An arginine stands partway along an exposed strand of the target, a DUF2845 domain-containing protein from Methylobacterium. It offers a binder a positive charge to pair with, a long stem to pack against and a backbone open to hydrogen bonding. Here a 90-residue minibinder is mutated against that site, each new design being compared with the best so far, the working design. All structures and changes in binding are computed, and none has been checked by experiment.

The target: MRAVWKARRRKPLSLKYGSADIADRILSGRMWEGMTAEMLRDSWGDPTHVRRQLHKTRTTEIWRYVRTGRTRLGNRIIIENGVVVGFEHP

The starting binder: MSEETLAEVLEVIEAVISGASSVSRTLPDGTVITATRVLKPSGDKVLRIRILQSNMSISDEDLERIEKLAERAMEELGLDSVILDFRRKR

Computed backbone of the complex, before any changes:
């Protein structure tokens, strides 16, 4: 079931991002610096906490995910102008 | 984002533009929306909007509507930034 579901996602993801390599990374559940926030949502799903800060000239975001079987949020994923630029341990 | 949640987010921002220092709404589905003006120790004037909801998905269109009104609030109130703080209910 999961292999069939992943196979059905590959072509749409490849078309969406213009890259089979990006599609494969997303299907493998990877996260990397330089990916867009949209790619991260396709890879890991919705975060449990998003803090989006709007300034006059820039926007920054911090996303956090709850790990399976835990109630505390994990590491922060730092996003600037829609692109993952790193993460920080809380 | 549900139509009801979006409408209430826009309404609490409007209330702050009109002079409220803090506004809180609880929707029938348990969503909680809070808008609070904060003067940070640095002197930064900030509007924080916290949304505690069960569904973290928000369309680009809905986010754009919220951000346009937040930018208007920044201009009219002389704010340094607006924080949109989205949290998933557990």
């Amino acid at each position: 079931m999961r292999a069939v579901w992943k196979a059905r996602r590959r072509k749409p993801l490849s078309l969406k991002y213009g890259s089979a390599d990006i599609a494969d990374r997303i299907l493998s559940g990877r996260m990397w610096e330089g990916m867009t926030a949209e790619m991260l949502r396709d890879s890991w799903g919705d975060p449990t906490h998003v803090r989006r800060q709007l300034h006059k000239t820039r926007t920054t975001e911090i996303w956090r995910y709850v790990r399976t079987g835990r109630t505390r949020l994990g590491n922060r994923i730092i996003i600037e102008n829609g692109v993952v630029v790193g993460f920080e341990h809380p | 984002m549900s139509e009801e949640t979006l409408a209430e987010v826009l309404e609490v921002i409007e209330a702050v533009i009109s002079g409220a220092s803090s506004v809180s709404r609880t929707l029938p589905d348990g969503t909680v929306i809070t808008a609070t003006r904060v003067l940070k120790p640095s002197g930064d004037k900030v509007l924080r909007i916290r949304i505690l909801q069960s569904n973290m998905s928000i369309s680009d269109e809905d986010l754009e509507r919220i951000e346009k009104l937040a930018e208007r609030a920044m201009e009219e109130l002389g704010l340094d930034s607006v924080i949109l703080d989205f949290r998933r209910k557990r």

That arginine is the target's Arg52. The binder lays its fourth strand alongside it, with Val82, Leu84, Phe86 and Arg88 making backbone hydrogen bonds to the target's Leu54, Arg52, Val50 and Thr48, respectively. From the binder's second helix, Leu63 rests on Arg52, Glu67 forms a salt bridge with it, and Met74 lies against Leu54. In a binder loop, Met56 touches the target's Asp46, His49 and Val50.

The first design combines S42V, L47N, M56F and I83T, and comes out far behind in the prediction. No reliable complex emerges, so there are no new contacts to read. Binder positions 42 and 47 had no steady contact to lose, while Met56 and Ile83 both sat against the target, but the cause cannot be narrowed to one mutation.

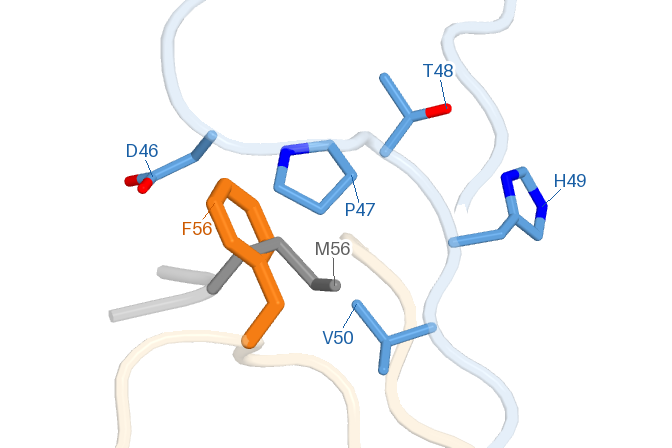
M56F beside target residues Asp46 to Val50, with the old side chain in gray, the new one in orange and the target in blue. Each close-up shows one of several predicted models, with close polar atoms joined by dashes; the discussion ignores those that don't recur across predictions.

With M56R, E67Y, D80F and R88L, predicted affinity is lower. The binder's Phe80 settles on the target's His55, but Arg56 and Leu88 only graze the target, and Tyr67 has no charge to pair with Arg52. Those losses plausibly outweigh the one new patch of packing.

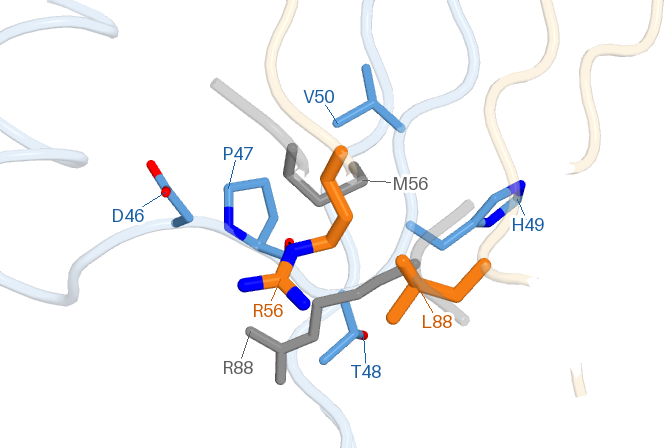
M56R and R88L near the target's Asp46, Thr48 and Val50.

E67D with I83N gives a predicted gain and becomes the working design. The binder's shorter Asp67 keeps both the salt bridge to the target's Arg52 and the contact with Leu54. Asn83 gives up packing on the target's Arg51 but hydrogen bonds to Gln53. The binder's loop also makes new backbone hydrogen bonds, Met56 to the target's Arg41 and Ser57 to its Asp46. Either mutation could be responsible.

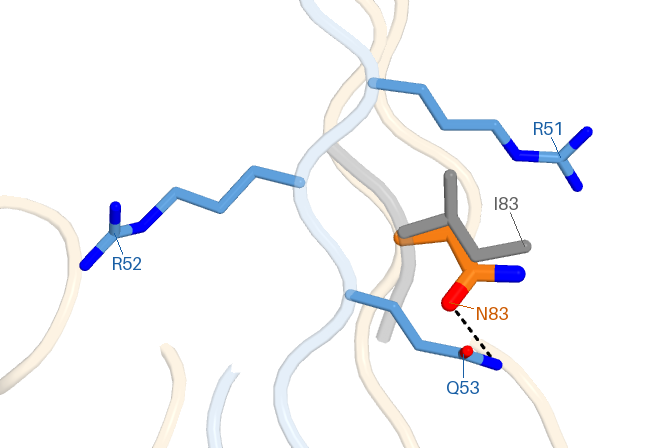
I83N across from the target's Arg51, Arg52 and Gln53.

L63T and E71D leave the prediction about level, and the working design stays. The binder's Thr63 hardly reaches the target's Arg52, where leucine packed, and position 71 only brushes Leu54 with either acid. Close packing from position 63 appears dispensable.

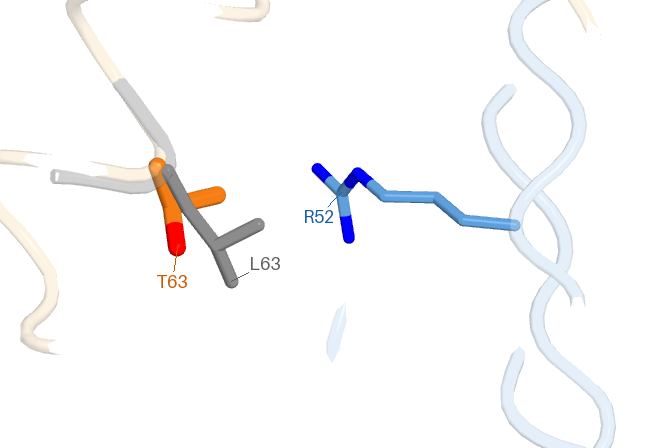
L63T next to the target's Arg52.

The pair D67F and M74Y ranks far worse. The binder's Phe67 covers the target's Arg52, Leu54 and Thr59, while Tyr74 stays on Leu54 and hydrogen bonds to the backbone of Lys56. Binder Glu64 takes over the salt bridge to Arg52, yet the loop's bonds to the target's Arg41 and Asp46 disappear. Two rings on the helix may shift how the binder sits.

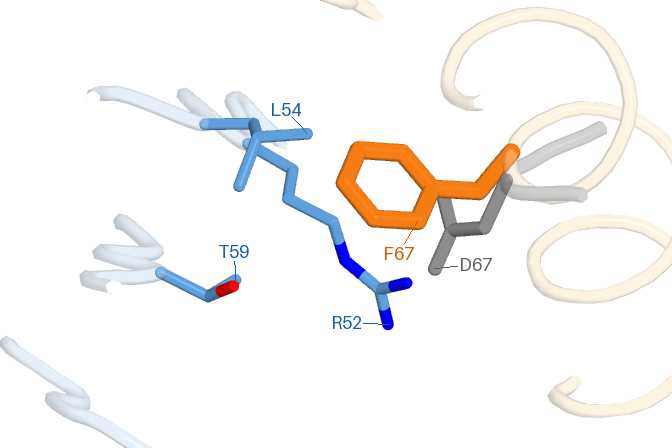
D67F with the target's Arg52, Leu54 and Thr59, the old binder laid onto the new pose.

N55K plus L84Y makes a poorer predicted binder. Binder position 55 has no lasting contact before or after. Tyr84 keeps leucine's backbone bond and packing with the target's Arg52, but the loop again lets go of its bonds to Arg41 and Asp46. The larger side chain may fit less comfortably, though the lysine cannot be excluded as a cause.

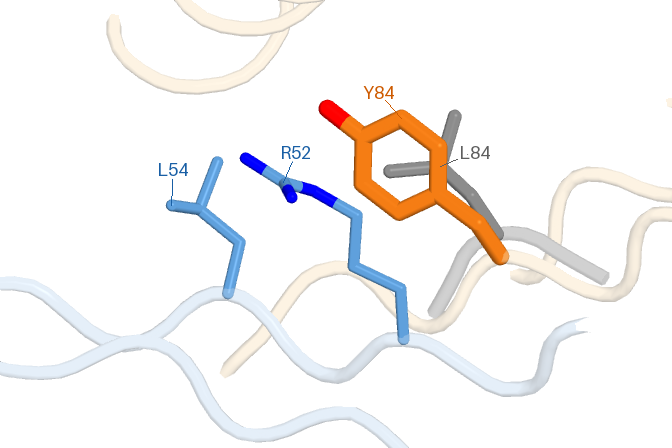
L84Y by the target's Arg52 and Leu54.

M74F and L84M bring a large predicted loss. The original side chains lay against the target's Leu54 and Arg52, respectively, and without them the binder finds no convincing placement. Both swaps keep a hydrophobic side chain, which suggests that shape matters at one or both positions.

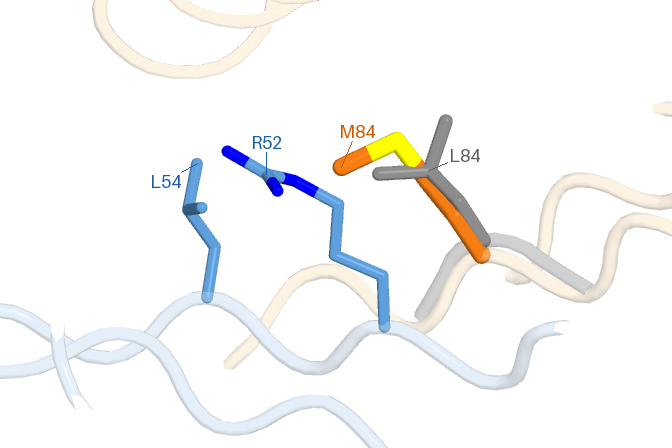
L84M alongside the target's Arg52 and Leu54.

N55S alone ranks about the same and is not kept. Neither asparagine nor serine at this binder loop position holds on to the target, which fits the lack of effect.

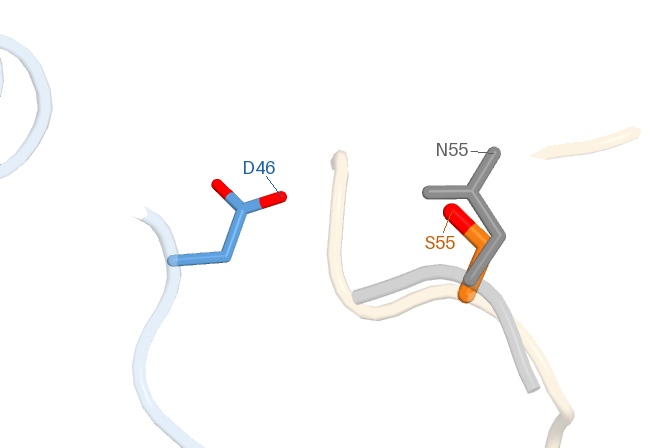
N55S near the target's Asp46.

D67Y together with L84A comes out behind in the prediction. The binder's Tyr67 lies on the target's Arg52 but loses the salt bridge and the contact with Leu54. Ala84 keeps its backbone bond but is too short to pack on Arg52. Binder Phe86 now touches that arginine, apparently without making up the difference.

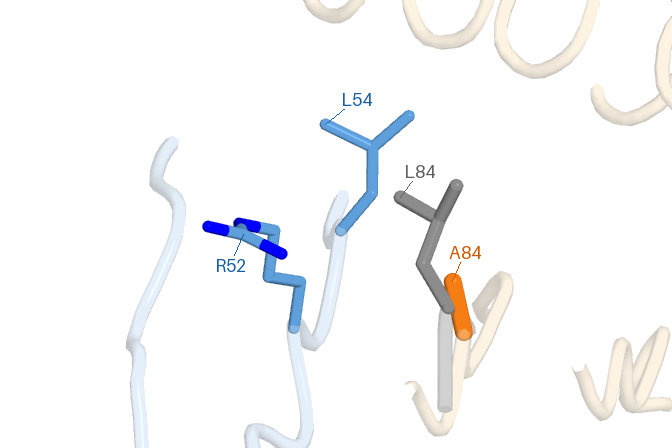
L84A facing the target's Arg52 and Leu54.

Predicted affinity is much lower with A70E, L79Q, D85E and F86Y. The binder's Glu85 and Tyr86 preserve their predecessors' contacts with the target's His49 and Val50, and Gln79 loses only a glancing touch on Lys56. Glu70 now presses on the target's Leu54, while binder Asp67 slips off it. A charge against that leucine may be costly, but the contacts do not fully explain so large a drop.

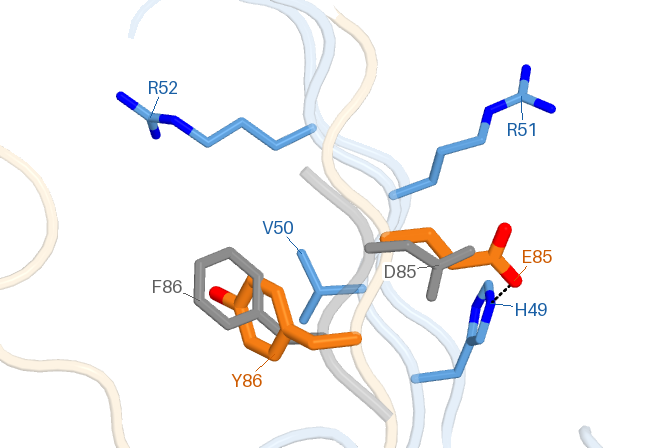
F86Y and D85E along target residues His49 to Arg52.

S21P and M56F yield a far poorer predicted binder. Methionine packed on the target's Asp46 and His49 and made a backbone bond to Arg41, whereas the binder's Phe56 merely skims Asp46. A rigid ring may suit this spot less than a flexible chain. Binder Pro21 makes no steady contact, though proline could disturb the fold.

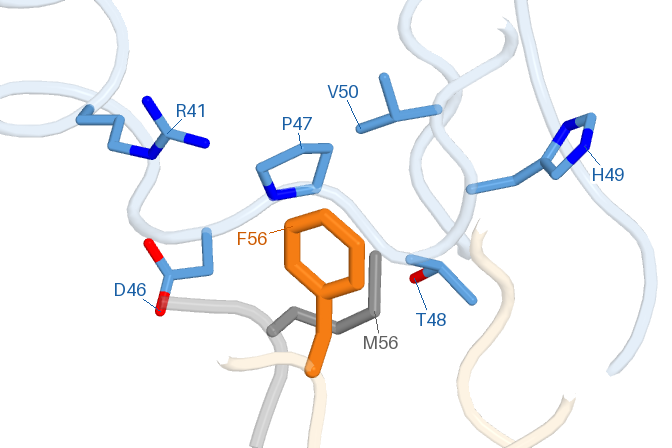
M56F among the target's Arg41, Asp46 and His49.

L84W, on its own, ranks far worse. The binder's Trp84 still bonds to the backbone of the target's Arg52 and packs on it. The losses lie farther along: the loop's bonds to the target's Arg41 and Asp46 go, as does binder Arg88's packing on Thr48. This predicted loss belongs to position 84 alone, probably because the bulky ring alters how the binder seats.

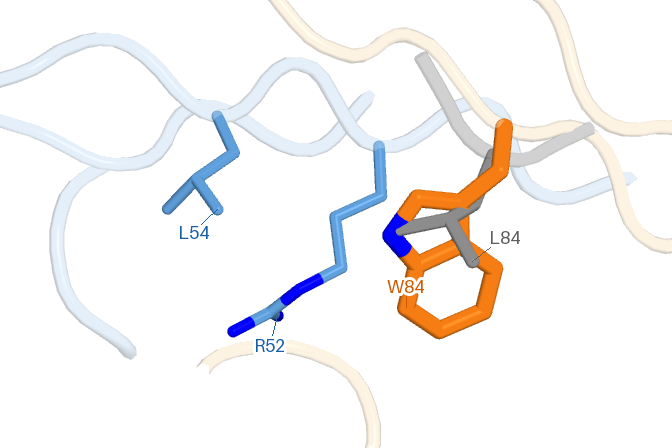
L84W against the target's Arg52 and Leu54.

A design carrying M74D, L84M, R88Q and R90Q falls far behind in the prediction. The binder's Asp74 abandons the target's Leu54, although Met84 now reaches it as well as Arg52. Gln88 keeps its hold on the target's Thr48, and Gln90 has no steady partner. Removing those two arginines should ease repulsion from the target's Arg67, so the short acid at 74 and the loss of Leu84 seem likelier causes.

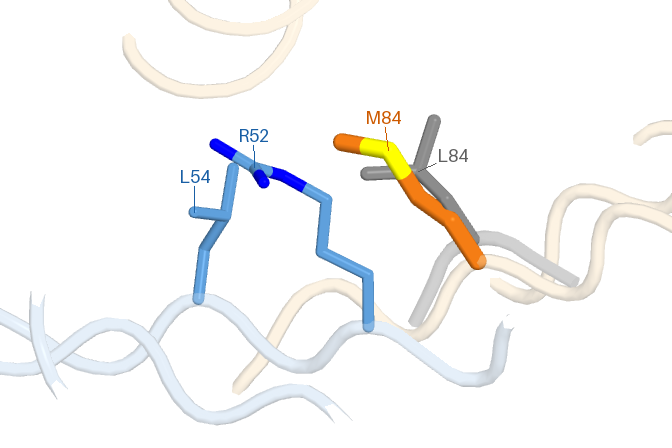
L84M with the target's Arg52 and Leu54.

D67E, M74R, D80E and S81L produce no clear predicted change, and none is carried forward. The binder's Glu67 maintains the salt bridge to the target's Arg52, and Arg74 moves from Leu54 to His55 and Lys56. Glu80 remains peripheral, and Leu81 sits on His55 as serine did. The loop's bonds to the target's Arg41 and Asp46 vanish here too, so their loss is unlikely to explain the earlier setbacks by itself.

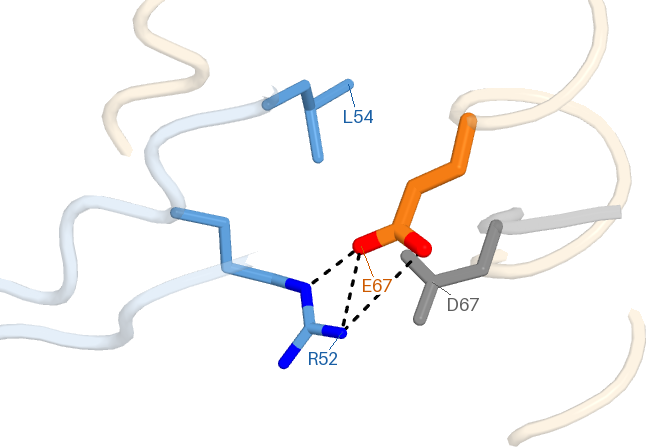
D67E opposite the target's Arg52 and Leu54.

N55T with M56F is a predicted loss. The binder's Thr55 makes no steady contact, while Phe56 packs on the target's Asp46 and Pro47, leaving His49 and losing the bond to Arg41. Since serine was tolerated at 55, the phenylalanine is the stronger suspect.

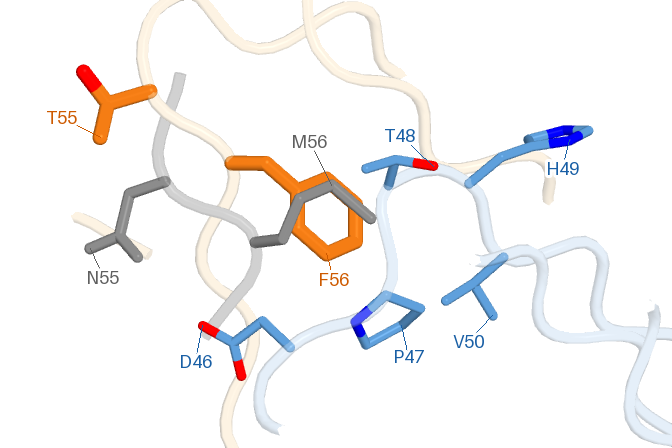
M56F and N55T near the target's Asp46, Pro47 and His49.

The single mutation D60E comes out ahead in the prediction and becomes the working design. The binder's Asp60 lay close to the target's Glu38, an awkward meeting of like charges. Glu60 is still close but now also packs against it. The extra methylene may add contact while giving the carboxylate more freedom to turn away.

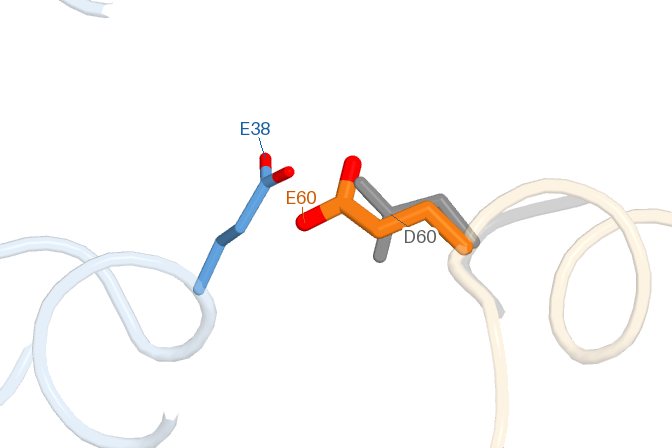
D60E beside the target's Glu38.

S18R, D80K, N83I and D85V make a better predicted binder, and all are carried forward. The binder's restored Ile83 packs on the target's Arg51 and Gln53, while binder Ser81 picks up the hydrogen bond to Gln53. Val85 trades a hydrogen bond with the target's His49 for packing. Arg18 has no steady contact, and Lys80 only brushes the target. Isoleucine and valine favor strands and can cover the nonpolar parts of polar neighbors, a plausible source of the gain, though neither is isolated here.

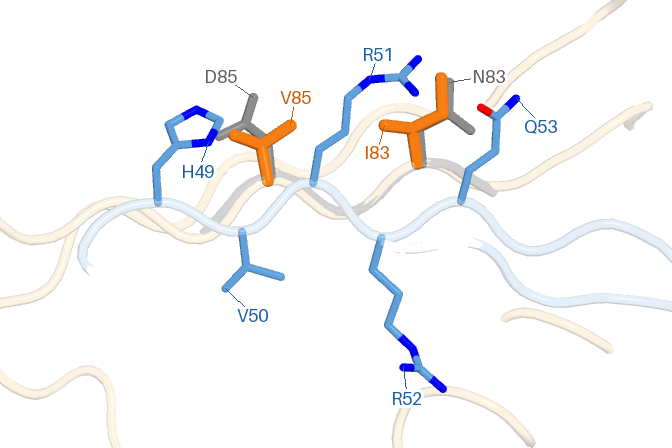
N83I and D85V across from target residues His49 to Gln53.

E60V, E71D, L84R and F86K rank far worse, with no dependable complex predicted. The binder gives up Glu60 beside the target's Glu38 and alters position 71 at the fringe. Perhaps more important, the hydrophobic side chains that lay on the target's Arg52 and Val50 become positive charges facing an arginine-rich strand.

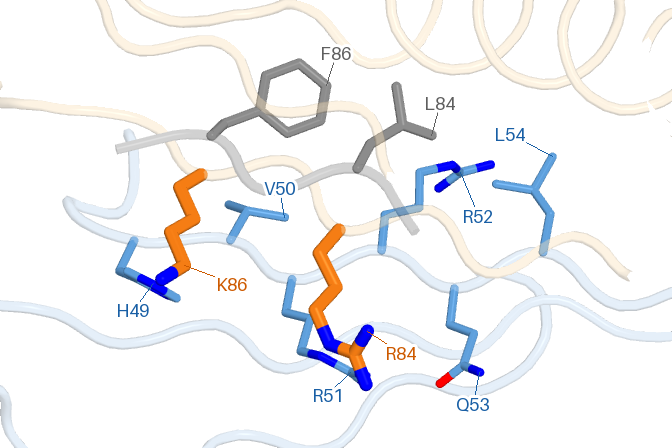
F86K and L84R along target residues His49 to Leu54, the variant laid onto the earlier design's pose.

The best design overall therefore carries S18R, D60E, E67D, D80K and D85V, with position 83 back at its original isoleucine. It ranks far better than the start, and its interface is predicted with confidence.

Its sequence: MSEETLAEVLEVIEAVIRGASSVSRTLPDGTVITATRVLKPSGDKVLRIRILQSNMSISEEDLERIDKLAERAMEELGLKSVILVFRRKR

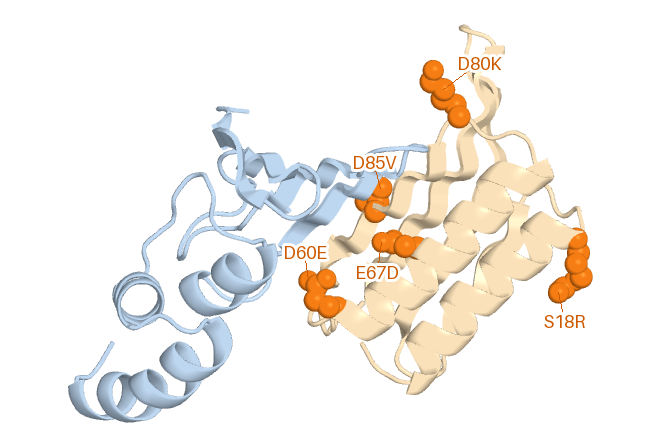
The final complex, with the target in pale blue, the binder in pale orange and side chains that differ from the start as orange spheres.

For this target, the predictions favor a binder strand that pairs with the backbone from Thr48 to Leu54, through binder positions 82, 84, 86 and 88. They prefer leucine at 84, against the target's Arg52, and every design that replaces it ranks worse. The best design surrounds it with hydrophobic side chains: Ile83 on the target's Arg51 and Gln53, Val85 on His49 and Phe86 on Val50.

On the binder's helix, they favor an acid at 67 to pair with the target's Arg52, glutamate over aspartate at 60, and a long, flexible side chain at 74 near the target's Leu54 and His55. Methionine is the preferred residue at 56 in the binder's loop, while 55, 63 and 71 seem to tolerate modest changes. They argue against rings at binder positions 56, 67, 74 and 84 and positive charges at 84 and 86, although among these only tryptophan at 84 is tested alone.